# Design review: a minibinder for an unannotated Actinomycetota protein

The target is an unannotated protein from Actinomycetota, possibly a single domain of it.

Target sequence: MRVVLDTNVFVSAAIQNGASHQIVDHLIRDNSDELVICYEILSELRDVLVSRPRLRKWISLDDAELYVEMIQLRFNFVPNPTDIIPISRDSDDDFILALAQRERADYVVSGDKDLLVLQIPELSIVTPAEFVTILKRNS

Starting binder: SPYIDGMSYSEKKAYAAELQREIDKVAAVLVELYKELAKIPKDSEKAKKIFAEIRVYKKELYKLRGERAEALRQIAEIEAQ

Here is the predicted structure of the unmutated complex.
Amino acid sequence: MRVVLDTNVFVSAAIQNGASHQIVDHLIRDNSDELVICYEILSELRDVLVSRPRLRKWISLDDAELYVEMIQLRFNFVPNPTDIIPISRDSDDDFILALAQRERADYVVSGDKDLLVLQIPELSIVTPAEFVTILKRNS
Amino acid sequence: SPYIDGMSYSEKKAYAAELQREIDKVAAVLVELYKELAKIPKDSEKAKKIFAEIRVYKKELYKLRGERAEALRQIAEIEAQ
Repeated sequence: MRVVLDTNVFVSAAIQNGASHQIVDHLIRDNSDELVICYEILSELRDVLVSRPRLRKWISLDDAELYVEMIQLRFNFVPNPTDIIPISRDSDDDFILALAQRERADYVVSGDKDLLVLQIPELSIVTPAEFVTILKRNS
Repeated sequence: SPYIDGMSYSEKKAYAAELQREIDKVAAVLVELYKELAKIPKDSEKAKKIFAEIRVYKKELYKLRGERAEALRQIAEIEAQ
């Protein structure tokens, strides 16, 4: 499976032991499923984990920087999408969809209700909990 | 890369697959080093040794990724003909 994770899935995985953590841990340890990621997503992850003061009670600055570096080293990165068509809503939603469609991802994993309501041919948009269920069926 | 330039299309595909397997092995070592580093004080002598190992494996990883990216670029160029 080819999977896009929105930035908040990575943030949740870094700070909590839940569905998002299980998904990222699976992708780190298992090469059978492919993470689709670009440097814009990594940059957003770094900005949240490193630059936002409220994150310090969940993760130290040193551990946040190490987490981001581990993601950068573990995964292959594709070019940032360009010429993003503004569909109507949040530009971050348009960016994730453009990446997923160009790269022919099977899944987008997000908790964003504005994404989850979309019906896009050949692309399944699911919550982290739903994707953990999918991983368990395929194991 | 003169080495990749001299390969056939099928040889380039096999080489890219071999490079990905090598990338996976080096990345697995780096992941374990980062996990180990997360458990210790970052200013310790043990951390210094782990950072030094990370530096060595990062250099190898980026070299392997550069070679694979070039092989993939040449594969795509052939496929577009």

Every structure and binding effect described here is a computational prediction, not a measurement.

1. If R65H were made, binding would probably be severely compromised. In the starting design, the first reference, R65 on binder helix 3 hydrogen-bonds to the backbone of target L73 and F75. The histidine candidate cannot be placed reliably, perhaps because a short, mostly neutral ring cannot reach and satisfy that backbone.

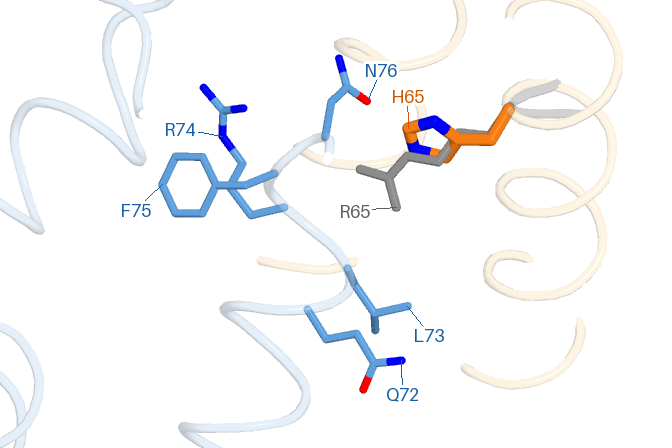
R65H laid onto the reference pose beside target Q72 to N76, with the old side chain gray, the new one orange and target residues blue. Throughout, dashed lines are the polar contacts of just the one model drawn; the text follows the consensus of the predictions, so the two can differ.

2. When it comes to I23Q, predicted binding gets better. I23, on binder helix 2, only grazes target N76, whereas glutamine hydrogen-bonds to it, a natural pairing of amides. Binder R65 also gains a backbone hydrogen bond to target Q72 and contact with target L73. This candidate becomes the reference.

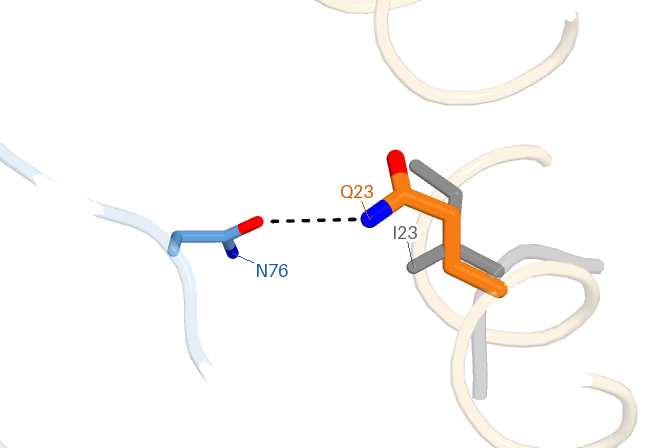
I23Q with target N76.

3. R73E makes predicted binding weaker, and the mutation is dropped. Neither arginine nor glutamate at this position on binder helix 3 keeps any steady contact with the target, so the contacts do not explain the loss.

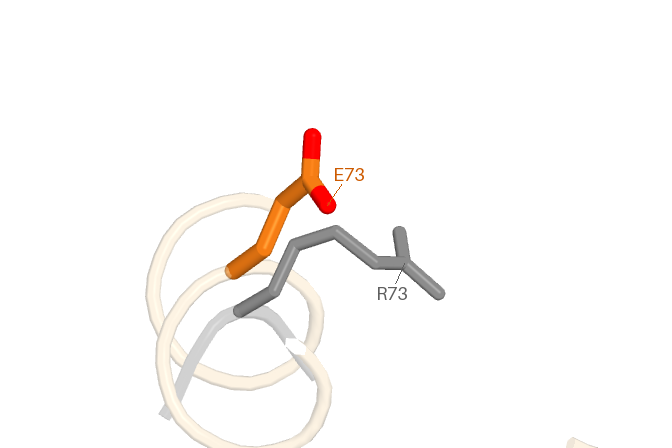
R73E, with no target residue near enough to be drawn.

4. Once Y34D is made, the binder is expected to grip far more loosely than the reference. Y34, on helix 2, lies against target L66, E69, M70 and L73 and hydrogen-bonds to E69. With aspartate, the model finds no dependable arrangement. The mutation likely strips the cover from a hydrophobic patch while putting a negative charge near target E69.

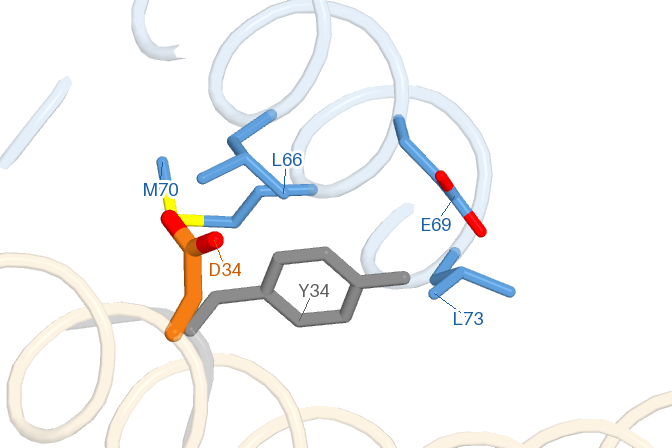
Y34D laid onto the reference pose, with target L66, E69, M70 and L73.

5. In silico, R65K should raise affinity. Lysine keeps the hydrogen bonds to the backbone of target L73 and F75 and still rests against L73, but gives up the bond to Q72. Elsewhere, binder A27 leaves target R74, and binder K35 sits near the like-charged target R29. These changes do not explain the gain, though the variants at 65 together suggest that the site suits a long, flexible, positive donor. This candidate becomes the reference.

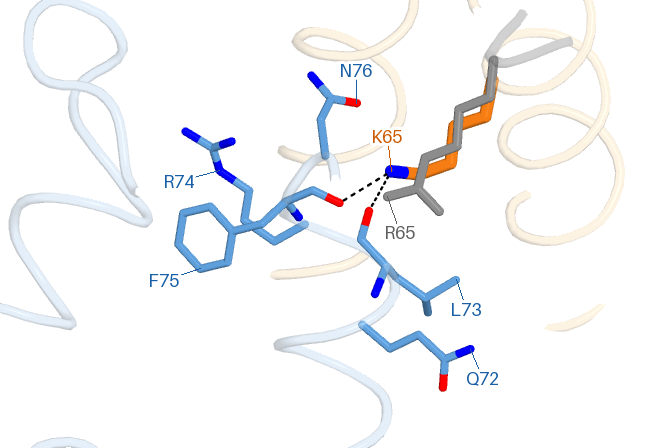
R65K with target Q72 to N76.

6. With D24P, the binder likely ranks below the reference. D24, on helix 2, hydrogen-bonds to target N31, while proline instead leans against target R29, D30 and N31. Binder Q20, A27 and A28 make new contacts, but Q20 and Q23 lose their hydrogen bonds to target N76, and binder Y34 no longer rests against target E69. Proline may distort the helix and shift its seating, and it is not kept.

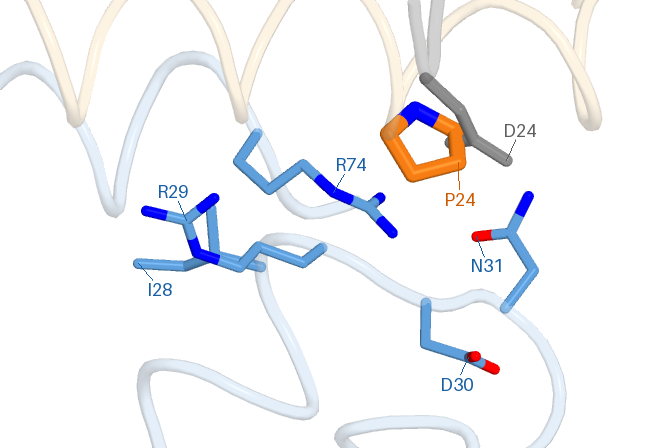
D24P with the old binder laid onto the new pose, beside target I28 to N31 and R74.

7. If F51I were made, binding would probably suffer. F51, on helix 3, just brushes target L66. Isoleucine makes no lasting target contact, and binder K42 also loses touch with L66. The ring may help support its neighbors at this edge of the interface, and it stays.

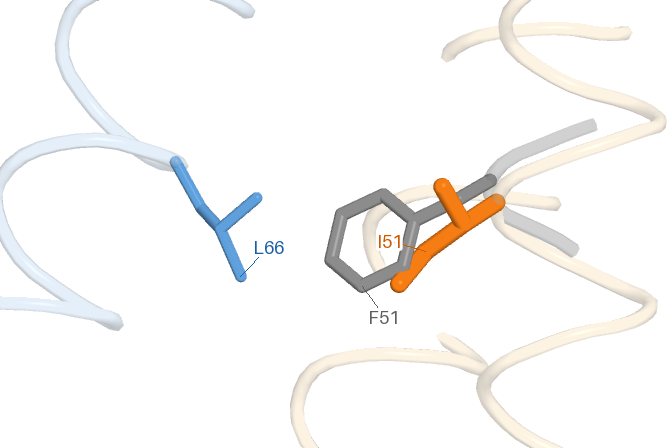
F51I with target L66.

8. As for Q20D, predicted binding gets worse. Q20, on helix 2, hydrogen-bonds to target N76, which the shorter aspartate hardly reaches. Binder K65 picks up a hydrogen bond to N76 and binder R68 settles against it, but this apparently fails to compensate. The reference keeps Q20.

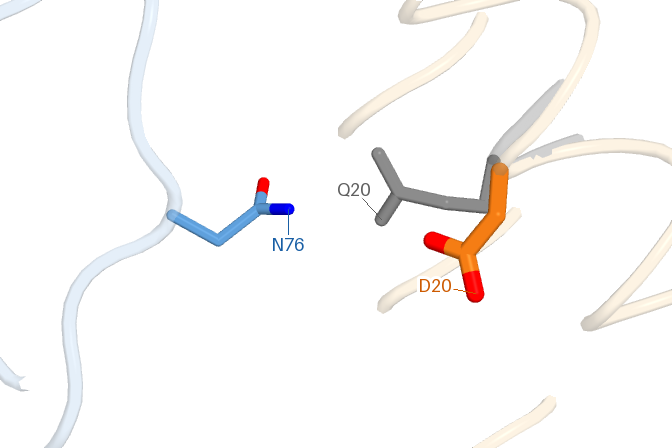
Q20D with target N76.

9. D24S makes modelled binding weaker and is set aside. Serine hydrogen-bonds to target N31 just as aspartate does, so the contacts offer no explanation. Both serine and proline remove a negative charge here, which may matter on its own.

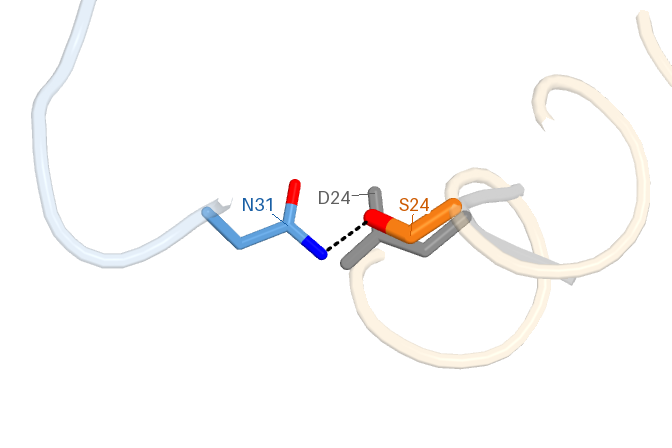
D24S with target N31.

10. Once K35Y is made, the binder is predicted to grip more tightly than the reference. K35, on helix 2, forms a salt bridge with target D25 but sits close to the positive target R29. Tyrosine hydrogen-bonds to D25 and lays its ring against target R29 and M70, plausibly replacing repulsion with packing while retaining the polar partner. Binder E32 gains a salt bridge with R29, while binder D24 loses its bond to target N31. This candidate becomes the reference.

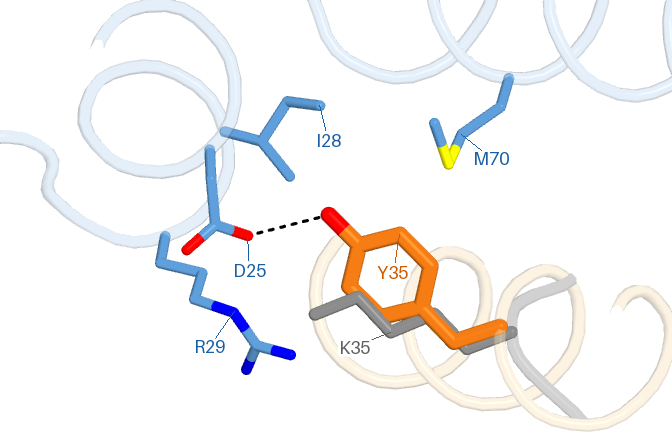
K35Y with target D25, I28, R29 and M70.

11. In silico, V31W should lower affinity sharply. V31, on helix 2, nestles against target I28 and R74. Tryptophan keeps I28 but trades R74 for target R29 and M70. Binder Y35 loses its contact with M70, and binder Q23 its bond to target N76. The large ring probably crowds a space that valine already fills, so V31 stays.

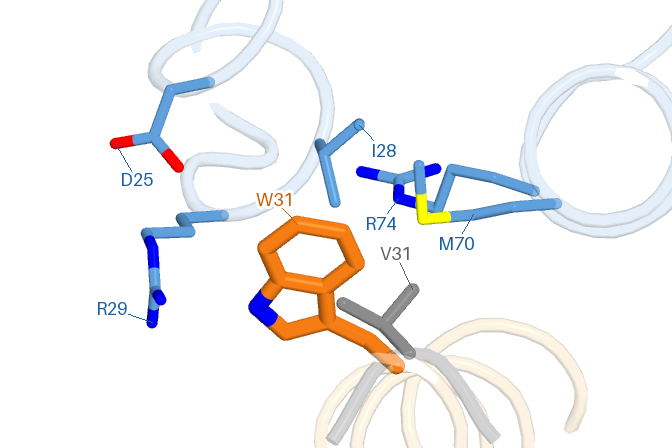
V31W with target D25, I28, R29, M70 and R74.

12. With L61F, the binder likely ranks far below the reference. Both leucine and phenylalanine at this helix 3 position contact target L73. However, binder K58 loses L73, binder K42 loses target L66, and binder Q23 loses its bond to target N76. Such scattered losses suggest that the ring unsettles the whole fit, and it is not kept.

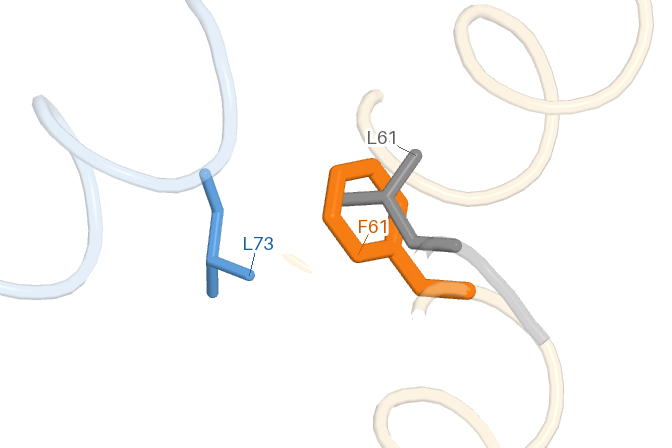
L61F with target L73.

13. If L61H were made, binding would probably be badly impaired. Histidine keeps leucine's contact with target L73 and adds a hydrogen bond to its backbone. Yet binder K65 loses both its bond and its packing with L73, and binder Q23 again lets go of target N76. Polar or not, a flat ring seems to fit here less well than leucine, which remains.

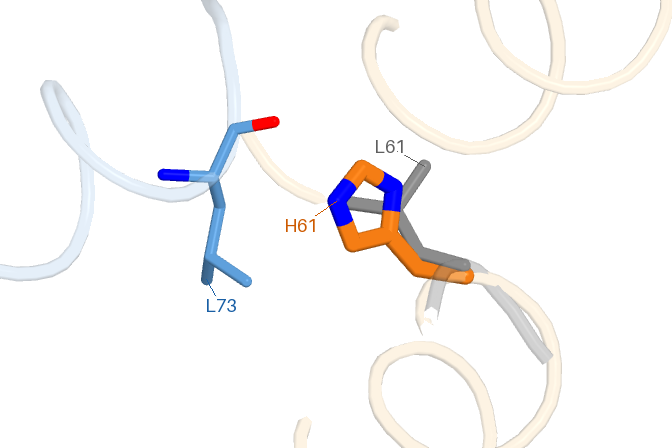
L61H with target L73.

14. When it comes to E32A, predicted binding stays about where it was. E32, on helix 2, forms a salt bridge with target R29, while alanine has no stable target contact. The bridge apparently adds little, as is common for ion pairs exposed to water. The reference keeps E32.

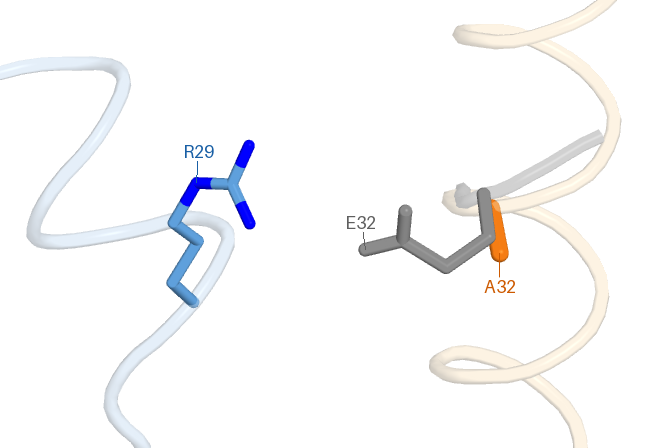
E32A with target R29.

15. L37Y makes predicted binding much weaker. L37, on helix 2, sits against target L66, a good match of aliphatic side chains. The tyrosine candidate yields no trustworthy complex, possibly because the longer ring and its hydroxyl have no room there. L37 stays.

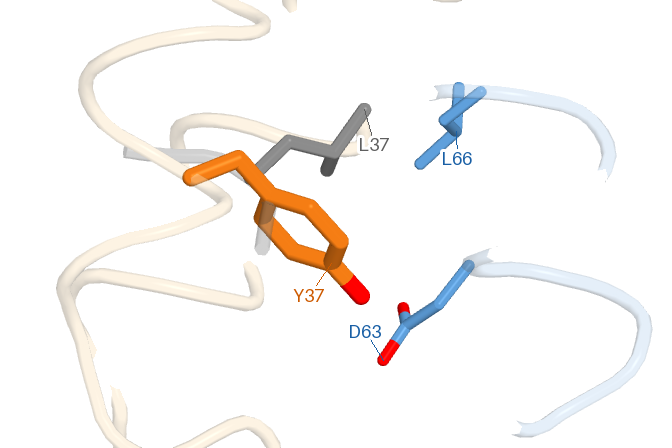
L37Y laid onto the reference pose, with target D63 and L66.

16. Once R68H is made, the binder is expected to hold the target far more loosely than the reference. R68, on helix 3, only skims target N76, and histidine makes no persistent target contact. Binder Q23 loses its bond to N76, and binder K65 its bond and packing with target L73. Arginine may organize these neighbors despite its own marginal contact, and it is retained.

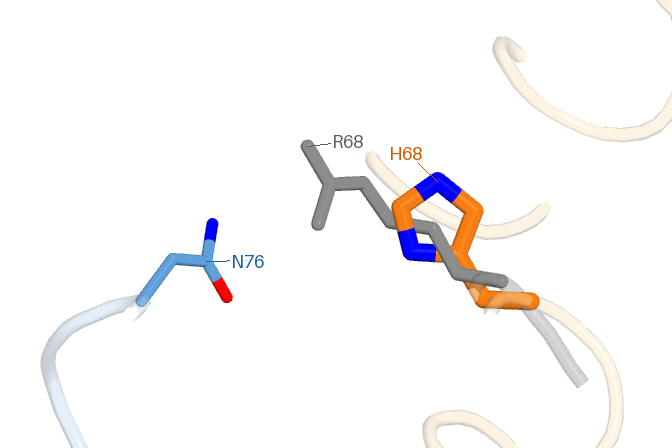
R68H with target N76.

17. In silico, K42Y should lower affinity substantially. K42, in the loop between binder helices 2 and 3, forms a salt bridge with target D63 and touches target L66. Tyrosine keeps L66, adds contact with target D62 and hydrogen-bonds to D63. Binder D24 regains its bond to target N31, while binder V31 loses target R74. The added contacts probably cannot replace a positive charge beside these aspartates, so K42 stays.

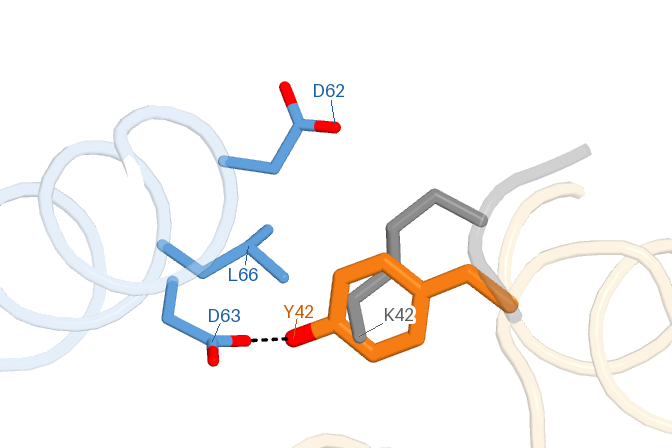
K42Y with target D62, D63 and L66.

The best design overall is candidate 10, which carries I23Q, R65K and K35Y. Its predicted binding is far better than that of the starting design, and its interface is modelled with confidence.

Final binder: SPYIDGMSYSEKKAYAAELQREQDKVAAVLVELYYELAKIPKDSEKAKKIFAEIRVYKKELYKLKGERAEALRQIAEIEAQ

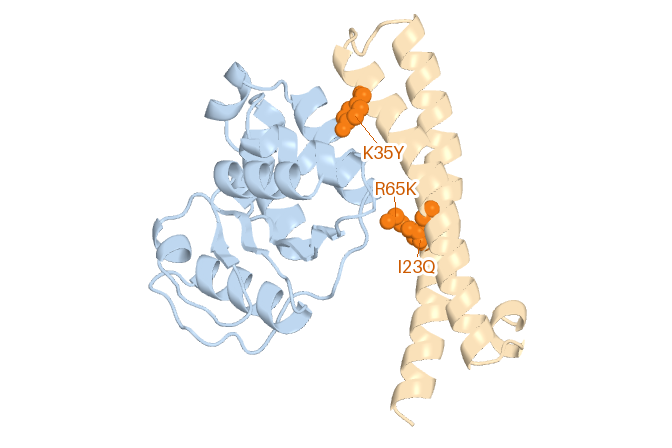
The whole final complex, with the target pale blue, the binder pale orange and the side chains that differ from the start as orange spheres.

The predictions favor a binder that covers the target's hydrophobic L66, M70 and L73 with closely fitting side chains. Binder Y34 spans that patch and hydrogen-bonds to target E69. Binder L37 meets target L66, binder L61 and Y62 meet target L73, and the compact binder V31 fits against target I28 and R74.

Around this core, the predictions favor polar groups with enough reach. Glutamines at binder 20 and 23 serve target N76, and lysine at 65 serves the backbone of target L73 and F75. Tyrosine at 35 suits the mixed surface of target D25, R29 and M70. Lysine at 42 pairs with target D63, and the untested binder K58 pairs with target E69. The salt bridge from binder E32 appears dispensable.

On the binder, the predictions argue against rings in place of V31, L37 or L61, aspartate at 20 or 34, histidine at 65 or 68, and tyrosine at 42. They also favor keeping binder D24, F51 and R73, even though these residues make little or no direct contact with the target.